Student: This site on a bacterial polymerase beta nucleotidyltransferase domain-containing protein mixes greasy and charged side chains on a mostly helical surface. How does a minibinder cover it, when burying a charge costs energy?

Target sequence: MLKTELCRDDDLIIETLRGALPDLAAIYRFGSTATGQAGKDSDVDIAVLPAAPLDPTFRWTLQERLAVALHRSVDLVDLLQASTVMRMQVLESAILLFDGGPAARLRFETAACSGYARLNEERRAILDQVRREGTVYGR

Starting binder: MSRRARRRNRRLARRAFRFIGVPESEVEEFVDAFIRLLEGPDAAAERLLRRLDKEDREFLEELFEILEAAR

Co-folded model of the target and the binder:
């Protein structure tokens, strides 16, 4: 995928989402188009940090508007409603396209990382329990 | 697998599926599939577990390896 094509697409993403969502704190592009592994027909994965959770029908409408504008399939994620795992998946590969609320964005990113750390602590605790109880000589 | 080991493994699997957020109405279906896989290959059980997110599957694979080794 050419860098010039991505730059034009990013401008269109920003224009469309800022025009539709007041007080938008952030827009990210993530997934394969952000890691450089996207093919010509790859989905464009976009995440937003809005001021309030998006109505599901409105989110779908924005997703379709973006798909029409970009001539590509689009997945639009509302980070206020995303799972702990989805939030970290977004942040791990994200390119920040728009930073409309730096304080809110920093608070969100910090909370997402802390939540994922706690999730991993709980995963480890379950596996440790399984090791103790699942063996013949459990502790 | 003994009855005691099966009950223990079901309890441990149930905790794991609840933790990853499987709806309560589906937990026993996932536990049944997981236990069937511990007892041998089962294509339907594998298909059910593939519906989970990649990270959840990796977590469950670690759990599976621990319980399989304990047999």
């Amino acid at each position: 995928m050419l860098k010039t094509e991505l730059c034009r697409d990013d401008d269109l993403i920003i224009e469309t989402l800022r025009g539709a969502l007041p007080d938008l704190a952030a827009i990210y592009r993530f997934g394969s188009t952000a890691t450089g592994q996207a093919g010509k027909d790859s989905d464009v994965d976009i995440a937003v940090l809005p001021a309030a959770p998006l109505d599901p029908t409105f989110r779908w409408t924005l997703q379709e508007r973006l798909a029409v504008a970009l001539h590509r399939s689009v997945d639009l994620v509302d980070l206020l409603q995303a799972s702990t795992v989805m939030r970290m998946q977004v942040l791990e590969s994200a390119i920040l396209l728009f930073d409309g609320g730096p304080a809110a964005r920093l608070r969100f990113e910090t909370a997402a990382c802390s939540g994922y750390a706690r999730l991993n602590e709980e995963r480890r605790a379950i596996l440790d329990q399984v090791r103790r109880e699942g063996t013949v000589y459990g502790r | 697998m003994s009855r005691r080991a099966r009950r223990r493994n079901r309890r441990l699997a149930r905790r794991a599926f609840r933790f990853i957020g499987v709806p309560e109405s589906e937990v026993e279906e996932f536990v049944d599939a997981f236990i069937r896989l511990l007892e041998g290959p089962d294509a339907a059980a594998e298909r059910l577990l593939r519906r989970l997110d990649k990270e959840d599957r990796e977590f469950l694979e670690e759990l599976f390896e621990i319980l399989e080794a304990a047999r």

Tutor: We can compare each variant with its parent, the best design so far. Structures and outcomes alike are computed, from predicted models judged at the interface, and none is measured.

Student: What does the binder substitution p.Arg15Lys do, in helix 1?

Tutor: It is predicted to be tolerated, and the parent stays. Arginine lies against target Ile126 and Gln129 and hydrogen-bonds to the latter. Lysine only touches Gln129, so that bond seems dispensable.

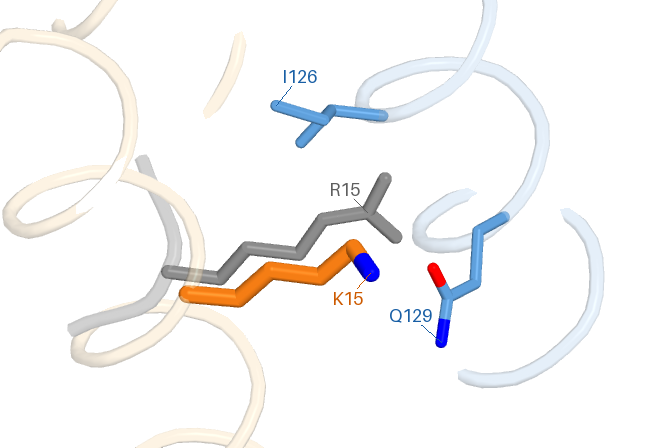
The p.Arg15Lys substitution beside target Ile126 and Gln129, with the old side chain gray, the new orange and target residues blue. Each close-up shows one of several predicted models, with close polar atoms joined by dashes; the discussion ignores those that don't recur across predictions.

Student: And p.Leu63Met, in helix 4?

Tutor: Predicted affinity increases, making this the parent. Leucine meets target Leu127 and Val130, whereas methionine meets only Val130, and binder Ala70 now reaches target Thr135. The flexible side chain may let the helix settle differently, but the contacts don't clearly explain the gain.

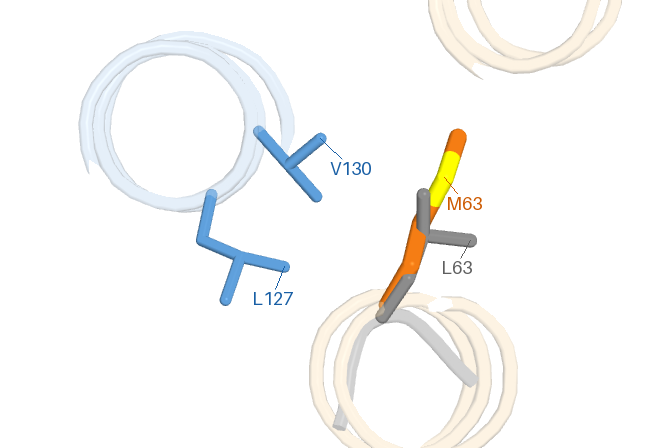
The p.Leu63Met substitution beside target Leu127 and Val130.

Student: What about p.Leu12Ile, in helix 1?

Tutor: Predicted binding is much weaker. Isoleucine retains leucine's contacts with target Val130 and Glu133 but loses Gln129, although binder Met63 picks up target Leu127. Branching next to the backbone perhaps fits this helical position poorly.

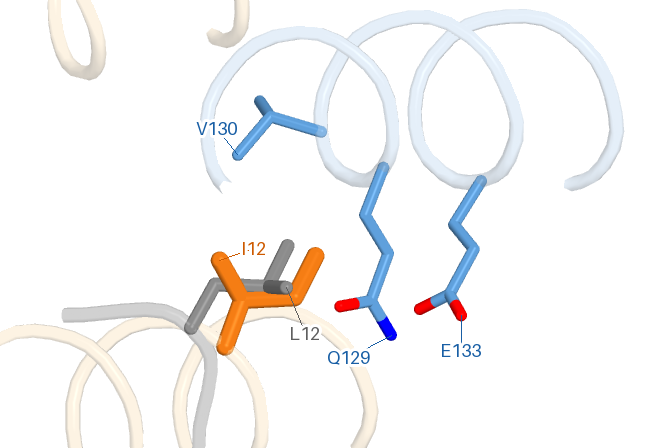
Target Gln129, Val130 and Glu133 around p.Leu12Ile.

Student: Suppose p.Asn9Leu, p.Phe19Val, p.Ile20Leu and p.Met63Val come together?

Tutor: The set is predicted to be advantageous and is carried forward. In helix 1, Leu9 meets target Tyr137, where asparagine had no stable partner, and binder Ala5, Arg8 and Leu12 join it. Binder Arg8 and Arg11 release target Glu133.

Val19 keeps target Glu122 and Ile126 but gives up Leu119 and Arg123, which binder Leu20 now grazes. Val63 only brushes target Ile126, Leu127 and Val130. Covering the tyrosine ring plausibly helps, though this variant isolates no single substitution.

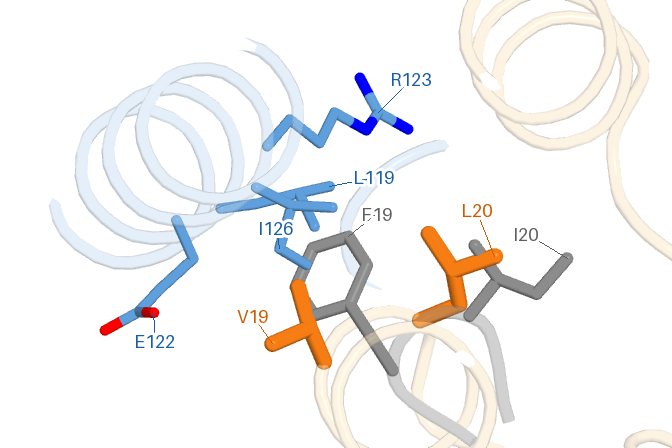
Target Leu119, Glu122, Arg123 and Ile126 around p.Phe19Val and p.Ile20Leu.

Student: How do p.Asp53Asn, p.Phe59Trp, p.Glu62Arg and p.Val63Asp fare?

Tutor: Together they are predicted to be severely damaging, with no reliable bound arrangement. In the parent, loop residue Asp53 hydrogen-bonds to target Ser83, Phe59 rests on target Arg123, Ile126 and Leu127, and Glu62 pairs with target Arg131. Reversing that charge, enlarging the ring or putting aspartate near hydrophobic residues could each hurt.

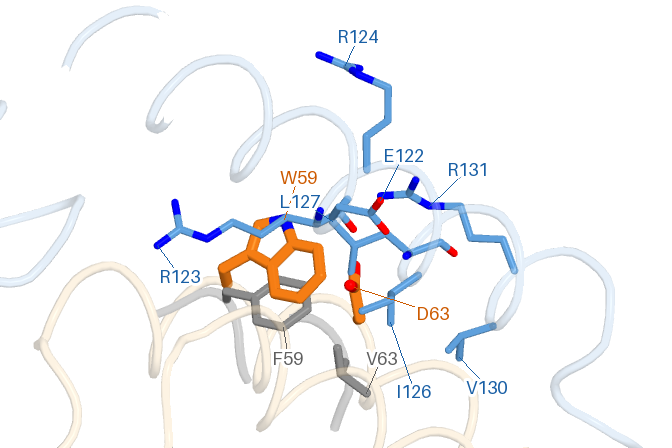
The p.Phe59Trp and p.Val63Asp substitutions, overlaid on the parent's pose near target Arg123, Ile126, Leu127 and Val130.

Student: What happens with p.Leu67Asp, in helix 4?

Tutor: Predicted affinity decreases sharply. Leucine sits against target Val130 and Tyr137, while the variant cannot be placed with confidence. Aspartate would probably shed water there without finding a compensating charge.

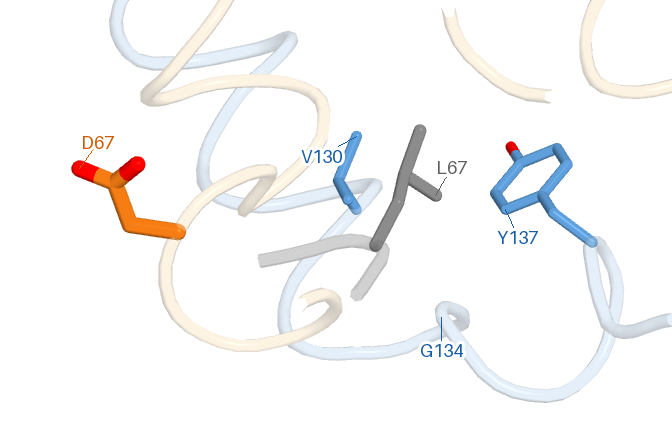
The p.Leu67Asp substitution, overlaid on the parent's pose near target Val130, Gly134 and Tyr137.

Student: And next door, p.Ile66Leu?

Tutor: Predicted binding is essentially unchanged, so isoleucine stays. Both touch target Val130 and Arg131, and leucine adds Leu127 without evident benefit.

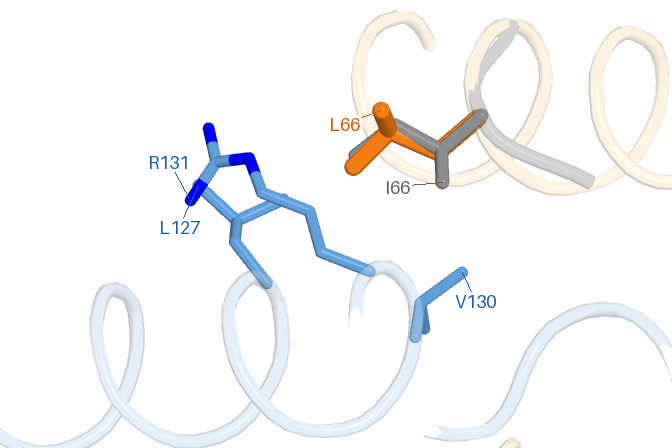
Target Leu127, Val130 and Arg131 around p.Ile66Leu.

Student: What of p.Arg8Phe, p.Leu12Arg, p.Arg15Lys and p.Leu20Val, all in helix 1?

Tutor: Predicted binding is far weaker, and the new contacts are uncertain. The parent's Arg8 lies along target Val136 and Tyr137, and its Leu12 against target Val130 and Tyr137. A charge in that leucine's hydrophobic niche is a reasonable suspect, but the other substitutions may contribute.

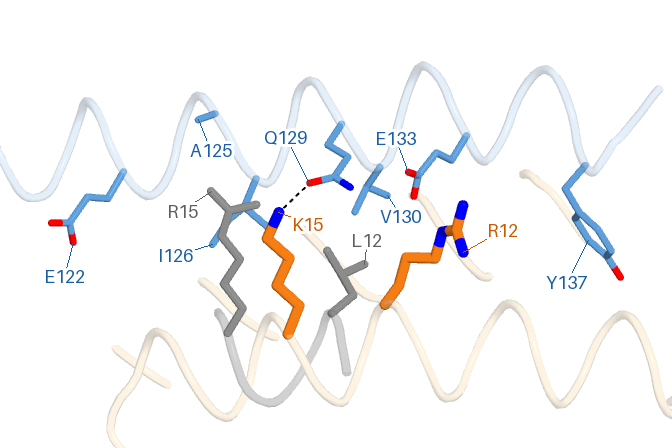
Target Ile126, Gln129, Val130 and Tyr137 around p.Leu12Arg and p.Arg15Lys.

Student: How about p.Ala5Glu, p.Arg8Tyr, p.Phe59Asp and p.Arg71Trp?

Tutor: This combination is predicted to be highly damaging and yields no trustworthy complex. It alters binder Ala5 and Arg8, both beside target Tyr137, and swaps the Phe59 ring for a charge, so either patch could suffer. Binder Arg71, in a loop, has no lasting contact to lose.

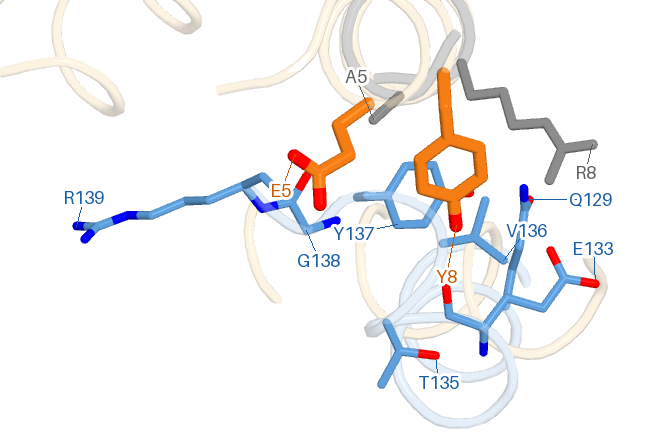
The p.Ala5Glu and p.Arg8Tyr substitutions, overlaid on the parent's pose near target Val136, Tyr137 and Arg139.

Student: What does p.Phe59Gln do alone?

Tutor: Predicted affinity decreases greatly, leaving the binder's placement unresolved. Phenylalanine in helix 4 covers target Arg123, Ile126 and Leu127, and polar glutamine presumably cannot replace that broad nonpolar face. Here the loss does trace to one position.

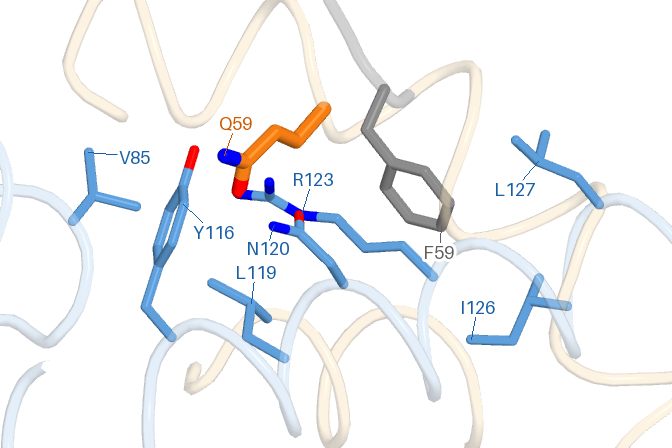
The p.Phe59Gln substitution, overlaid on the parent's pose near target Arg123, Ile126 and Leu127.

Student: And p.Arg8Lys?

Tutor: It is predicted to be tolerated, though it isn't kept. Lysine touches target Val136 and Tyr137 as arginine does, suggesting that either long hydrocarbon stem serves.

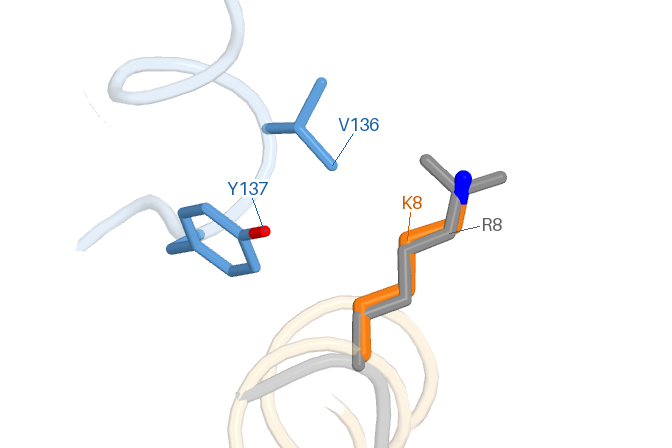
Target Val136 and Tyr137 beside p.Arg8Lys.

Student: What follows from p.Ser2Glu, p.Leu9His, p.Phe59Gln and p.Val63Trp?

Tutor: Predicted binding is much weaker, with no dependable geometry. Gln59 is already very costly alone, so we learn little about changing binder Ser2 near target Arg139, replacing Leu9 on target Tyr137, or enlarging binder Val63.

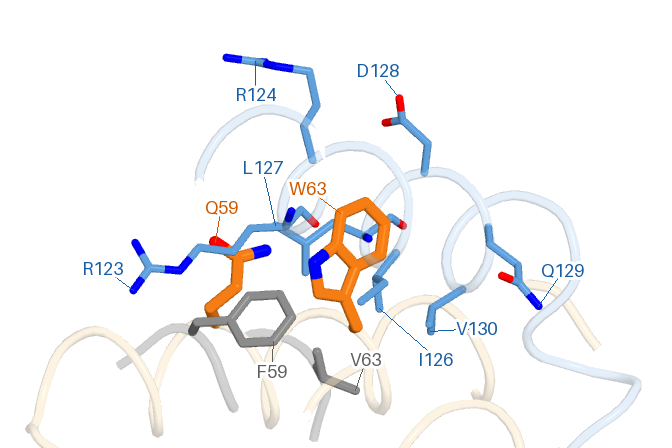
The p.Phe59Gln and p.Val63Trp substitutions, overlaid on the parent's pose near target Arg123, Ile126, Leu127 and Val130.

Student: How does p.Ile66Glu fare?

Tutor: Predicted affinity holds about level, and the parent stays. Glutamate preserves the contacts with target Val130 and Arg131 and forms a salt bridge to that arginine, while binder Val63 settles against target Leu127. Having a charged partner may offset the lost hydrophobicity.

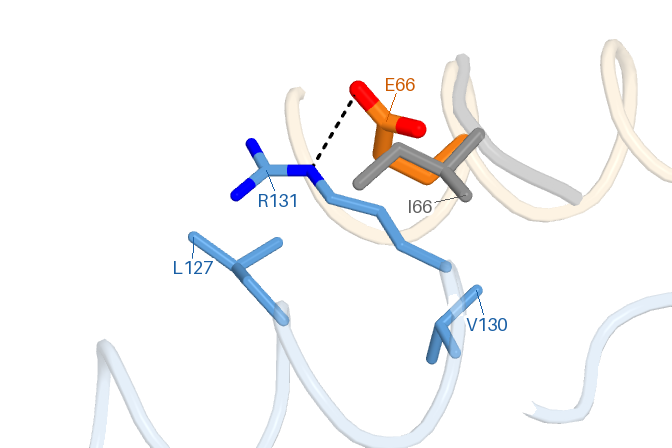
Target Leu127, Val130 and Arg131 around p.Ile66Glu.

Student: What about p.Glu55Gln, p.Phe59Val, p.Glu62Asp and p.Ala70Arg, along helix 4?

Tutor: They are predicted to be very damaging, and no convincing complex emerges. The parent's Glu55 hydrogen-bonds to target Tyr116 and pairs with Arg123, and its Ala70 lies against target Gly134. Neutralizing that acid, crowding the glycine, or shortening binder Phe59 and Glu62 might all contribute.

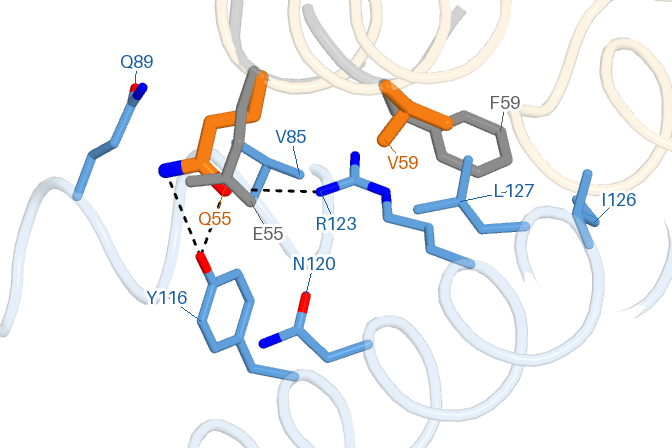
Target Val85, Tyr116, Arg123 and Ile126 around p.Glu55Gln and p.Phe59Val.

Student: And p.Leu9Ala?

Tutor: Predicted affinity decreases steeply. Alanine loses leucine's contact with target Tyr137, and binder Ala5, Arg8 and Leu12 lose it too, while Arg8 and Arg11 return to target Glu133. Leu9 therefore seems to hold the whole cluster around the ring together.

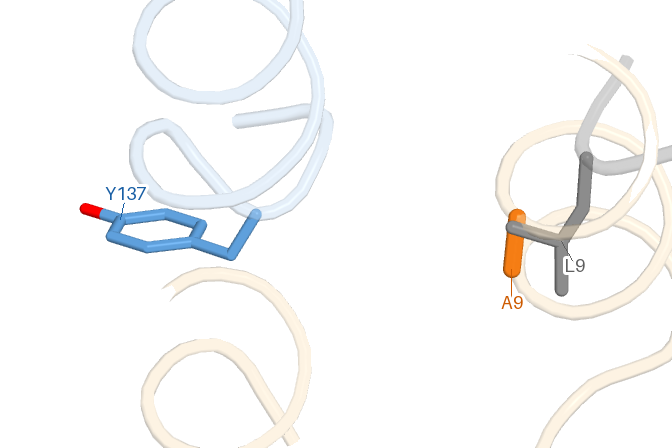
Target Tyr137 beside p.Leu9Ala.

Student: What comes of p.Arg15Ile, p.Asp56Phe, p.Phe59Ser and p.Ala70Leu?

Tutor: Predicted binding is far weaker, and the model is too uncertain to read contacts from. The substitutions remove the charges pairing binder Arg15 with target Glu122 and binder Asp56 with target Arg123, and add bulk by target Gly134. Losing the binder's Phe59 ring may be enough by itself.

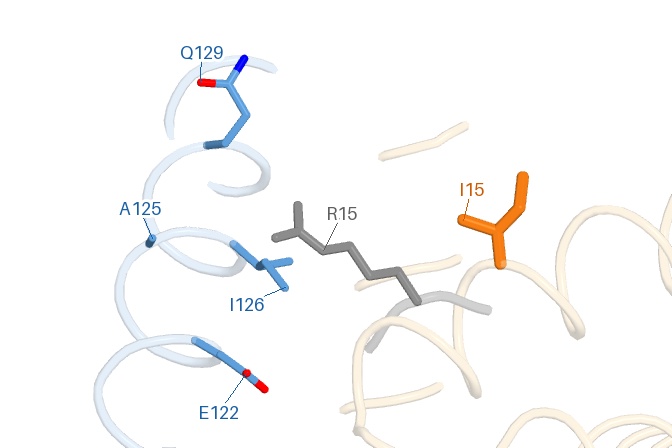
Target Glu122, Ala125, Ile126 and Gln129 around p.Arg15Ile.

Student: What does p.Asp56Asn do, in helix 4?

Tutor: Predicted binding is stronger, and this becomes the parent. The salt bridge to target Arg123 gives way to a hydrogen bond, and binder Leu20 now rests against that arginine. Since binder Glu55 already pairs with it, a neutral partner may be cheaper to bury than another acid.

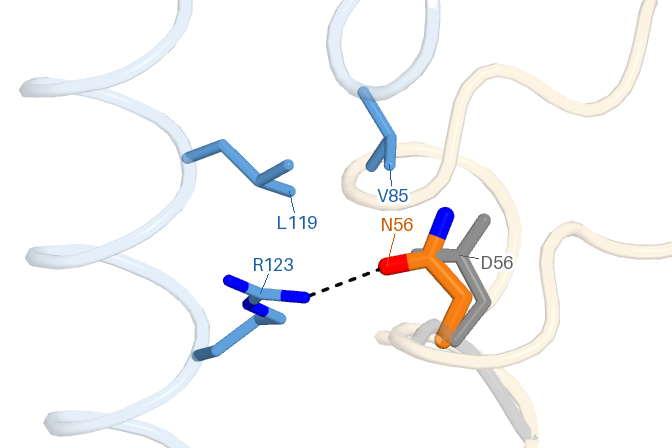
Target Val85, Leu119 and Arg123 around p.Asp56Asn.

Student: Which design is best overall?

Tutor: That one, with predicted binding far stronger than at the start and a confidently modelled interface. It carries p.Asn9Leu, p.Phe19Val, p.Ile20Leu, p.Asp56Asn and p.Leu63Val, the last by way of methionine.

Final binder: MSRRARRRLRRLARRAFRVLGVPESEVEEFVDAFIRLLEGPDAAAERLLRRLDKENREFLEEVFEILEAAR

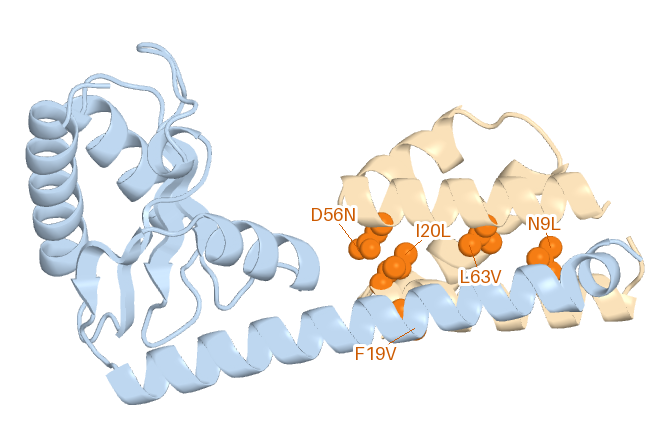
The whole final complex, with the target pale blue, the binder pale orange and side chains that differ from the start as orange spheres.

Student: So what does this target want from a binder?

Tutor: The predictions favor hydrophobic anchors on helices 1 and 4: Phe59 over target Arg123, Ile126 and Leu127, Leu9 on target Tyr137, and Leu12 and Leu67 against target Val130 and Tyr137. Beside target Arg123, they favor neutral Asn56 on the binder, accompanied by Glu55, whose own contribution is never isolated.

Binder positions 8 and 15 accept lysine, and 66 accepts leucine or glutamate. The substitutions to avoid, by these predictions, are those that disturb an anchor: shrinking Leu9, branching position 12 next to the backbone, making position 59 polar or putting an acid at 67.